# Mutating a nanobody against a YlxR domain-containing protein

The target was a YlxR domain-containing protein.

Target sequence: MKLHQQRTCIGCRTVTSKNELLRWVLTDGAPLKVVSLDLGGSAFGRGTWTHATQKCVRQAVQRKAFARTFRSAVDDSQVAQEFTAYEDRLAASQQSGKHDESGSEI

Starting nanobody, numbered sequentially along the chain: QWQLVESGGGLVQAGGSLRLSCTASGFTLGNFAVGWYRQTAGNEREWVAFITPGDRTNYADSVKGRFTISRDNAKNTVYLQMNSLKPEDTAVYYCATVGPLTGEISSWGQGTPVTVSS

Here is the predicted structure of the unmutated complex.
Amino acid sequence: MKLHQQRTCIGCRTVTSKNELLRWVLTDGAPLKVVSLDLGGSAFGRGTWTHATQKCVRQAVQRKAFARTFRSAVDDSQVAQEFTAYEDRLAASQQSGKHDESGSEI
Amino acid sequence: QWQLVESGGGLVQAGGSLRLSCTASGFTLGNFAVGWYRQTAGNEREWVAFITPGDRTNYADSVKGRFTISRDNAKNTVYLQMNSLKPEDTAVYYCATVGPLTGEISSWGQGTPVTVSS
């Protein structure tokens, strides 16, 4: 993906670089389709975007921005929990991995 | 132009303190997770500390209790406060951003060398 592609964060309504944003998609659910985090950006279908901050995620839920952007009633009840899980996974992945960009052993 | 610049490195005696800075220009650092890493000659870069946009922090076991990562979004800067320094903390220190979409390192700084003498 090119760094110059831009999207609007539905939490704060700011246009910014896509690489600064989380992608959210609809997945199957009952009675409503569920708003789910799309890590890696590969899920098919329409997506919407927020900054990866608690403020913007909370604002998107509080302002019903997911329903507005997806043009349907949606279940956004798991969004806050998914964001917390994302932050936990991100912190854990740094602890468990080595980052060898240009270094060598010894 | 997106740029990260580390500063604050130098020579310090064991037991001393340094404060490293990672300042971004051309983009908003507060929208990224930021990590501090360090590297000695002949070795891989070792993760040291991490801060999320939501201010969640984690540290490598070797620095817990001695190092503190923080951010000041008004200055577009992330800090690494390094206390109780040991000779084994000698390295070039780098900051890097991690993009939320892919979870991969999206930008590195140039590095700031730290030497801790006994």

Nothing here was measured experimentally; all structures and binding effects are computational predictions.

1. When the nanobody mutation Asp55→Gly was modeled, the stability of the complex was about the same. Asp55, in CDR2, had no lasting contact with the target, and the glycine variant could not be placed reliably. The starting nanobody remained the best design so far.

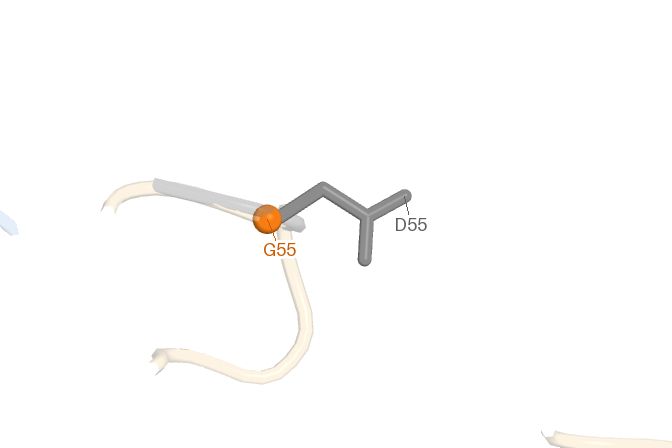
Asp55→Gly, with the old side chain in gray and the new in orange; target residues, blue in these close-ups, are too distant to appear here. Here and below, any dashes link polar atoms that lie close in one sampled model; the text goes by what most predictions agree on, which may be fewer bonds.

2. The Asn58→Arg variant, modeled with the target, seemed no different as a binder and was not kept. Arginine still lay against the target's Ala91 and added a salt bridge to its Asp88, while the binder's Leu101 gained contact with target Gly40 and Gly41. However, binder Gly54 lost its backbone hydrogen bond to target Glu87, which may have canceled those gains.

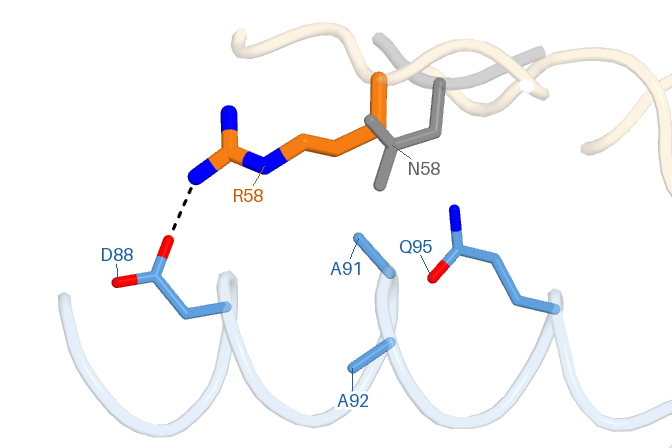
Asn58→Arg with target residues Asp88, Ala91, Ala92 and Gln95.

3. The predicted effect of Gly30→Leu was weaker binding. This CDR1 glycine only grazed the target's Thr53. With leucine there was no dependable bound arrangement to interpret, and the mutation was dropped.

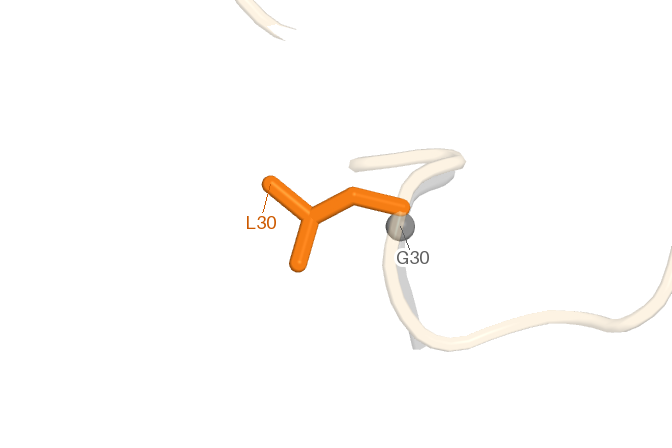
Gly30→Leu, with no target residue near enough to draw.

4. The Leu101→Asp variant was expected to keep the affinity of the best design so far, and was not adopted. In CDR3, Leu101 rested against the target's Lys18 and Trp49. Aspartate touched target Asn19 instead, and the nanobody shifted. The backbone-to-backbone hydrogen bond with target Gly40 survived, perhaps helping the site tolerate such different chemistry.

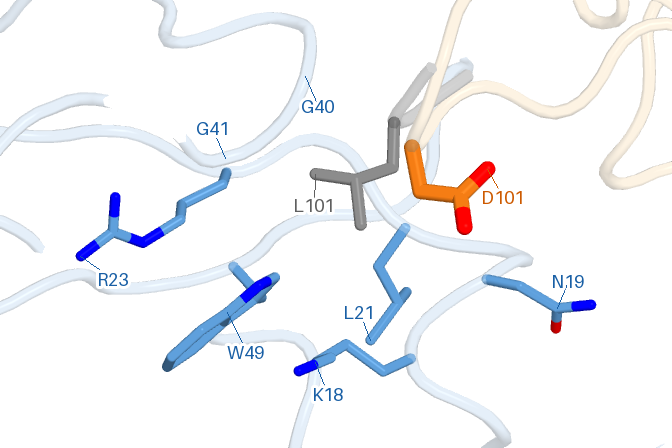
Leu101→Asp with target residues including Lys18, Asn19, Gly40 and Trp49.

5. When Gly30→Arg was modeled, the complex was destabilized, so glycine stayed. As with leucine, the nanobody's placement became uncertain. Since both a nonpolar and a charged replacement fared worse, the loop may need glycine's small size or flexibility.

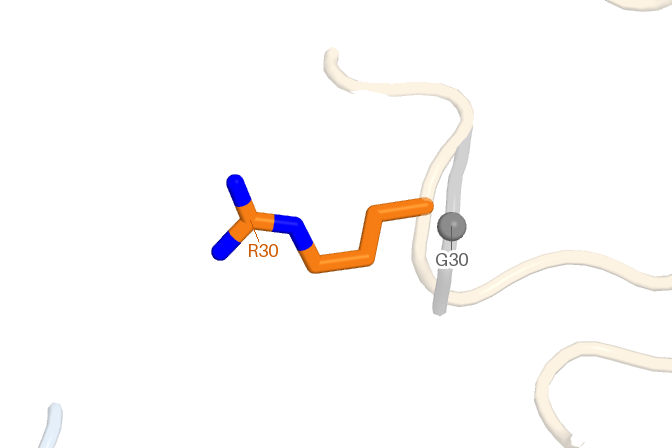
Gly30→Arg, with no target residue close enough to show.

6. The Ala33→Gly variant appeared to be a stronger binder in the model and became the best design so far. Ala33, in CDR1, had leaned on the target's Leu90, whereas glycine made no persistent contact. The binder's Thr52 also lost its packing against target Glu87, though it kept the hydrogen bond. These losses did not explain the improvement.

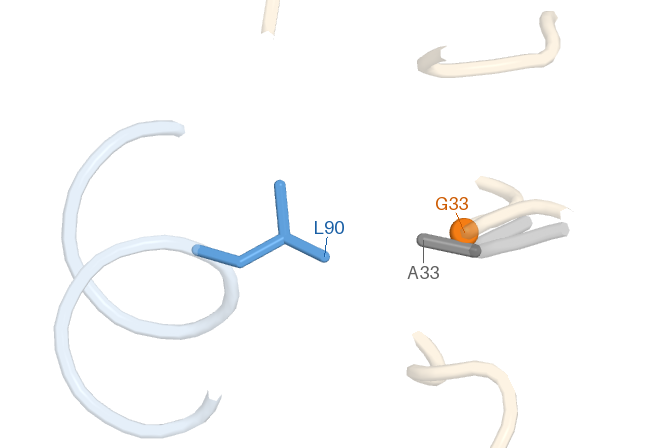
Ala33→Gly beside target Leu90.

7. The computed effect of Thr28→Ile/Thr52→Arg was much weaker binding, and the pair was discarded. Thr28 had only brushed the target's Glu20, while Thr52 hydrogen-bonded to its Glu87. The variant yielded no trustworthy complex. Arginine may have been too long to replace threonine's short-range bond, despite its suitable charge, but neither mutation was tested alone.

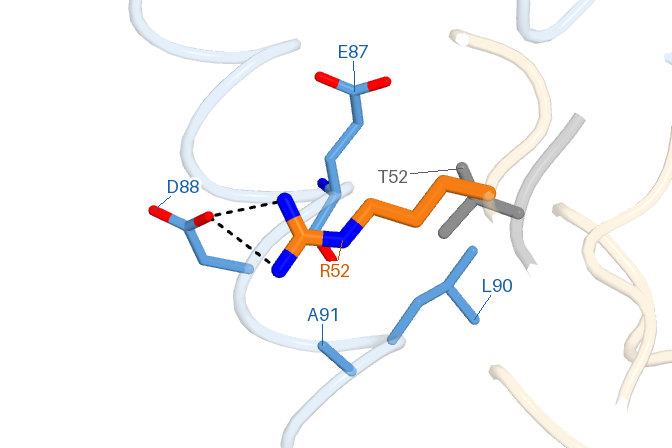
Thr52→Arg with target residues Glu87, Asp88, Leu90 and Ala91.

8. The Leu101→Ile variant was predicted to lose affinity and was set aside. Leucine now lay against the target's Gly41 and Trp49 and still bonded to the backbone of its Gly40. With isoleucine, no clear binding position emerged. Branching next to the backbone may have suited this loop poorly.

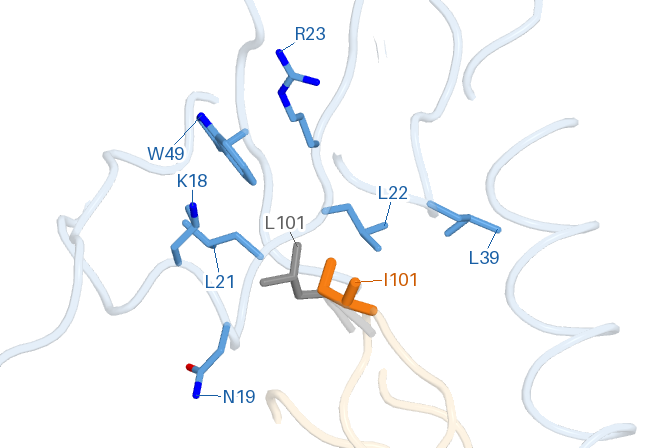
Leu101→Ile with target residues including Lys18, Leu22, Leu39 and Trp49.

9. When Leu101→Glu was modeled, the complex was about as stable as before, and leucine was retained. Like aspartate, glutamate touched the target's Asn19 and preserved the backbone bond to its Gly40. Contact with target Gly41 and Trp49 disappeared, suggesting that leucine's packing there was replaceable.

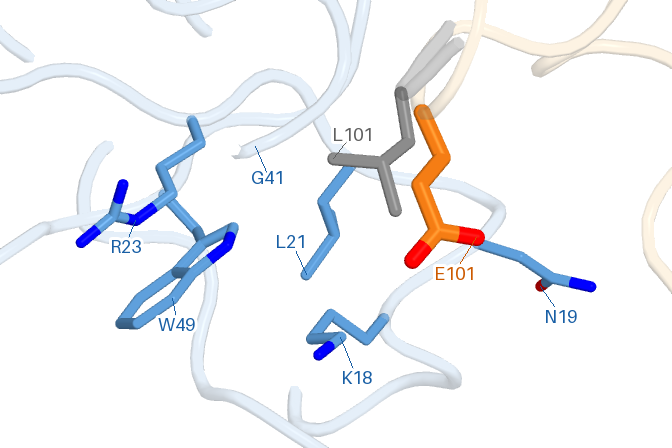
Leu101→Glu with target residues including Asn19, Gly41 and Trp49.

10. The Gly54→Ser/Ile105→Pro variant, modeled in the complex, seemed a stronger binder, and both mutations were carried forward. Ser54 kept the backbone hydrogen bond to the target's Glu87 and added a bond from its hydroxyl, a natural partner for a carboxylate. In CDR3, Pro105 lightly touched target His99, where isoleucine had made no consistent contact. Elsewhere in the binder, Thr52 regained packing against target Glu87, Pro100 made a backbone hydrogen bond to target Tyr86, and Leu101 met target Leu39. Hydrogen bonds from Asn31 to target Glu20 and from Leu101 to target Gly40 were lost, as was Pro53's contact with target Ala52. Neither mutation could be credited separately.

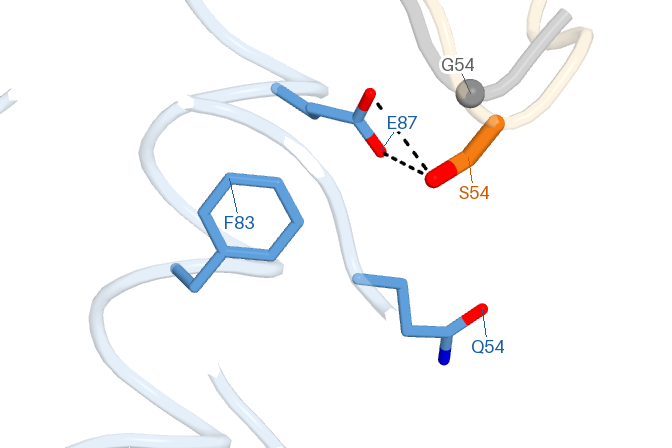
Gly54→Ser with target residues Gln54, Phe83 and Glu87.

11. The expected effect of Asn58→Lys was weaker binding, so asparagine stayed. Its amide by now formed a hydrogen bond to the backbone of the target's Ala91, while lysine merely rested against that residue. Binder Pro53 regained target Ala52, but Leu101 lost target Leu39. Unlike arginine earlier, lysine formed no salt bridge that might have offset its losses.

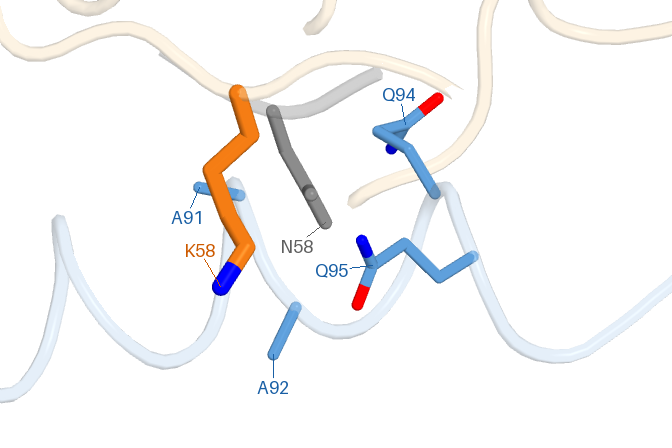
Asn58→Lys with target residues Ala91, Ala92, Gln94 and Gln95.

12. The nanobody's Gly103→Asn variant was predicted to lose affinity and was not kept. This CDR3 position held its backbone hydrogen bond to the target's Gln94, but binder residues Asn31, Pro100 and Leu101 lost their respective links to target His51, Tyr86 and Leu39. Adding a side chain may have disturbed how the loop sat.

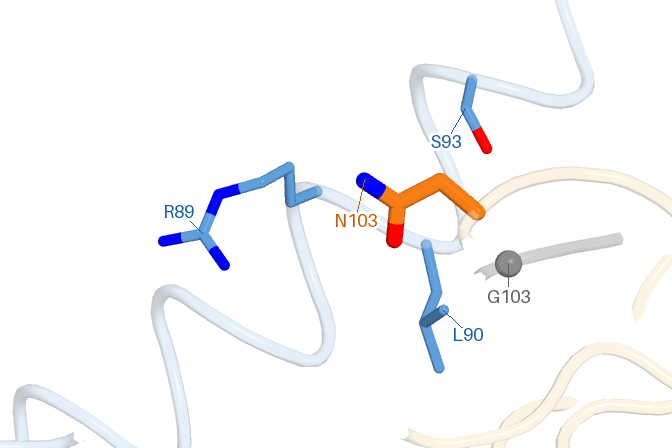
Binder Gly103→Asn with target residues Arg89, Leu90 and Ser93.

13. When Glu104→Thr was modeled, the complex was stabilized, making this the best design so far. Neither residue at this CDR3 position touched the target consistently, so contacts did not account for the gain. An effect of removing the negative charge, or a change in loop shape, was possible.

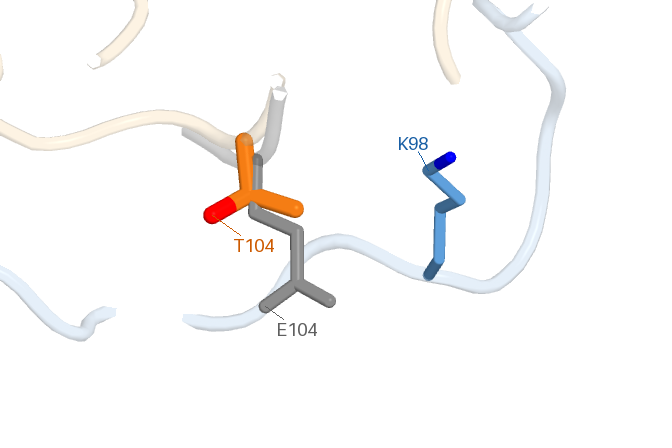
Glu104→Thr near target Lys98.

14. The Leu101→Arg variant appeared to bind more strongly in the model and was carried forward. Leucine had been touching the target's Leu39. Arginine instead hydrogen-bonded to the backbone of target Lys18 and Leu21 and lay against target Leu22 and Trp49. Its chemistry plausibly suited both parts of the site, with a guanidinium tip for the backbone carbonyls and a long stem for the nonpolar side chains.

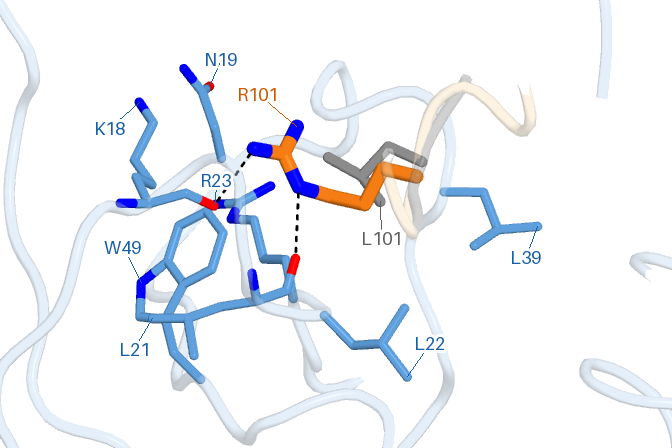
Leu101→Arg with target residues including Lys18, Leu21, Leu22 and Trp49.

15. The predicted effect of Pro100→Tyr was far weaker binding, and proline stayed. It had nestled against the target's Asn19 and Glu20, with its backbone bonded to target Tyr86. The tyrosine variant could not be positioned with confidence. Its large ring may not have fitted, or CDR3 may have depended on proline's rigidity.

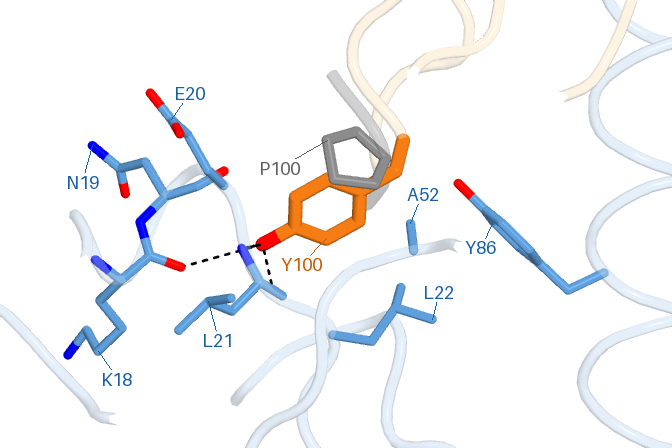
Pro100→Tyr with target residues including Asn19, Glu20 and Tyr86.

16. The Arg101→Gln variant was expected to lose affinity and was dropped. Glutamine preserved the hydrogen bonds to the backbone of the target's Lys18 and Leu21, but not the contact with its Leu22 and Trp49. Arginine's advantage therefore seemed to involve packing or positive charge as well.

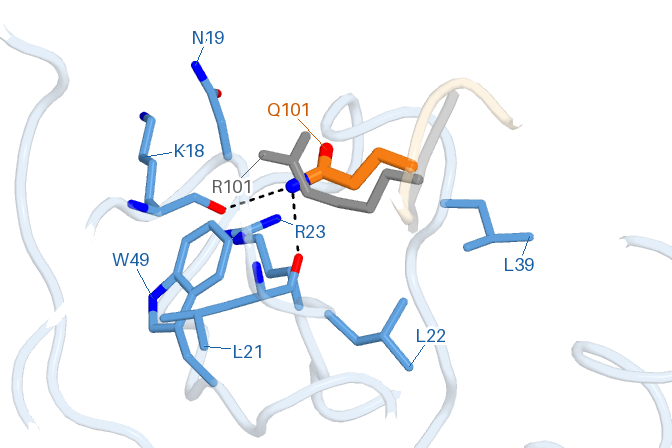
Arg101→Gln with target residues including Lys18, Leu21, Leu22 and Trp49.

17. When Thr104→Arg was modeled, the stability of the complex was essentially unaffected, and threonine remained. It only skimmed the target's Gly103, and arginine found no regular partner. This fitted the idea that losing glutamate had mattered more than gaining threonine.

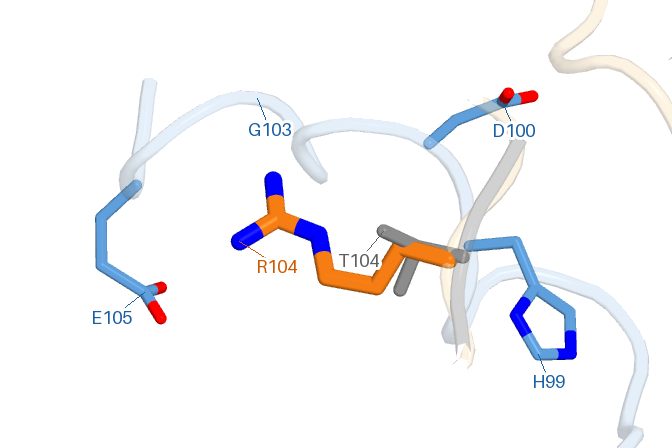
Thr104→Arg with target residues His99, Asp100, Gly103 and Glu105.

18. The Arg101→Gly variant, modeled with the target, seemed a much weaker binder and was rejected. Arginine's hydrogen bonds and packing vanished, leaving only a faint touch on the target's Leu39. The penalty exceeded glutamine's, suggesting that the hydrogen bonds also counted, although glycine may have loosened the loop too.

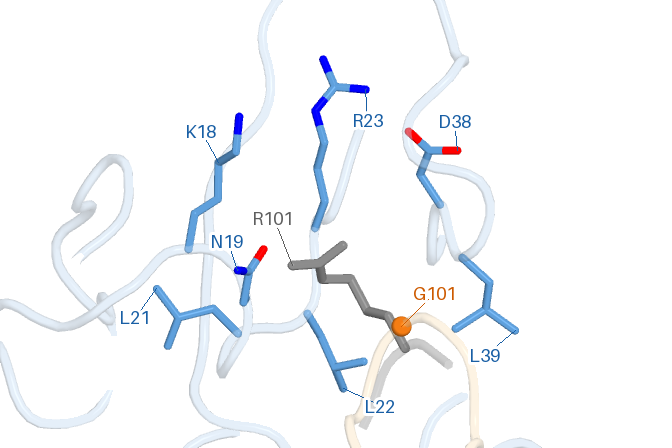
Arg101→Gly with target residues including Lys18, Leu21, Leu22 and Leu39.

19. The computed effect of Gly103→Arg in the nanobody was much weaker binding, so glycine was retained. Arginine kept the backbone bond to the target's Gln94 and added contact with its Leu90, while binder Asn31 lost target His51. These changes hardly explained so large a drop. Together with the asparagine result, it suggested that the loop needed glycine's compactness or backbone freedom.

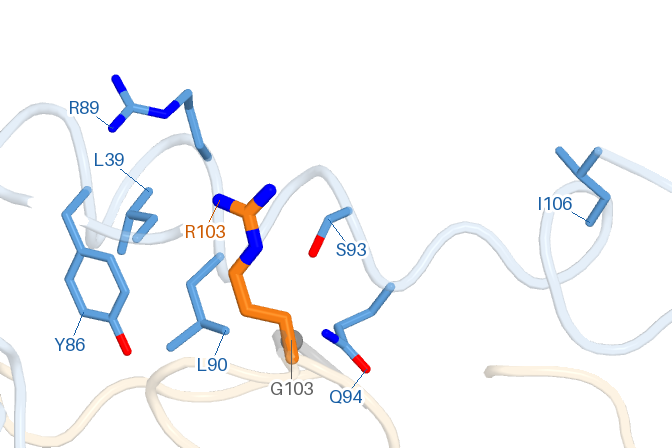
Binder Gly103→Arg with target residues including Tyr86, Arg89, Leu90 and Gln94.

The best design overall was design 14, carrying Ala33→Gly/Gly54→Ser/Leu101→Arg/Glu104→Thr/Ile105→Pro. It was predicted to bind far better than the starting nanobody, and its interface was modeled with confidence.

Final sequence: QWQLVESGGGLVQAGGSLRLSCTASGFTLGNFGVGWYRQTAGNEREWVAFITPSDRTNYADSVKGRFTISRDNAKNTVYLQMNSLKPEDTAVYYCATVGPRTGTPSSWGQGTPVTVSS

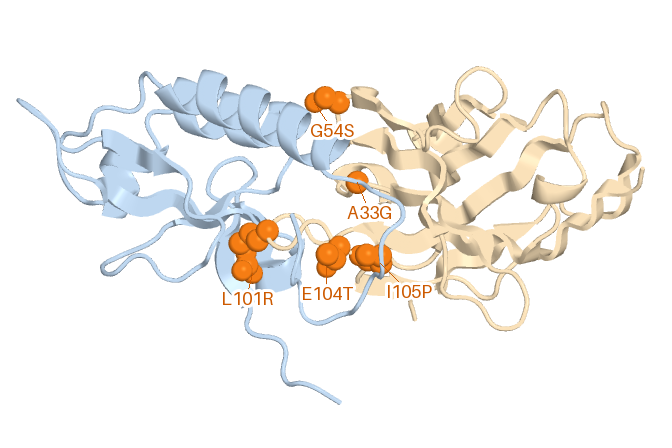
The whole final complex, with the target in pale blue, the nanobody in pale orange and the side chains that differ from the start as orange spheres.

Along the target's helix around Glu87, the predictions favored a CDR2 rich in hydrogen-bond donors. The binder's Thr52 and Ser54 offered small hydroxyl side chains to target Glu87, although neither was tested in isolation. Arg56 paired with target Asp88, and Asn58 bonded to the backbone of target Ala91. The binder's aromatic Phe50, Trp47 and Tyr37, never mutated, rested along the target's stretch from Leu90 to His99, while Asn31 and Phe32 in CDR1 covered target His51, Thr53 and Glu20.

In CDR3, the predictions favored proline at 100 and, at 101, an arginine able both to bond to the backbone of target Lys18 and Leu21 and to lie against target Leu22 and Trp49. They also favored glycine at binder positions 30, 33 and 103, and threonine or arginine over glutamate at 104, for reasons the contacts left unclear. They argued against larger residues at 30 and 103, lysine at 58, tyrosine at 100, isoleucine, glutamine or glycine at 101, and the Thr28→Ile/Thr52→Arg pair.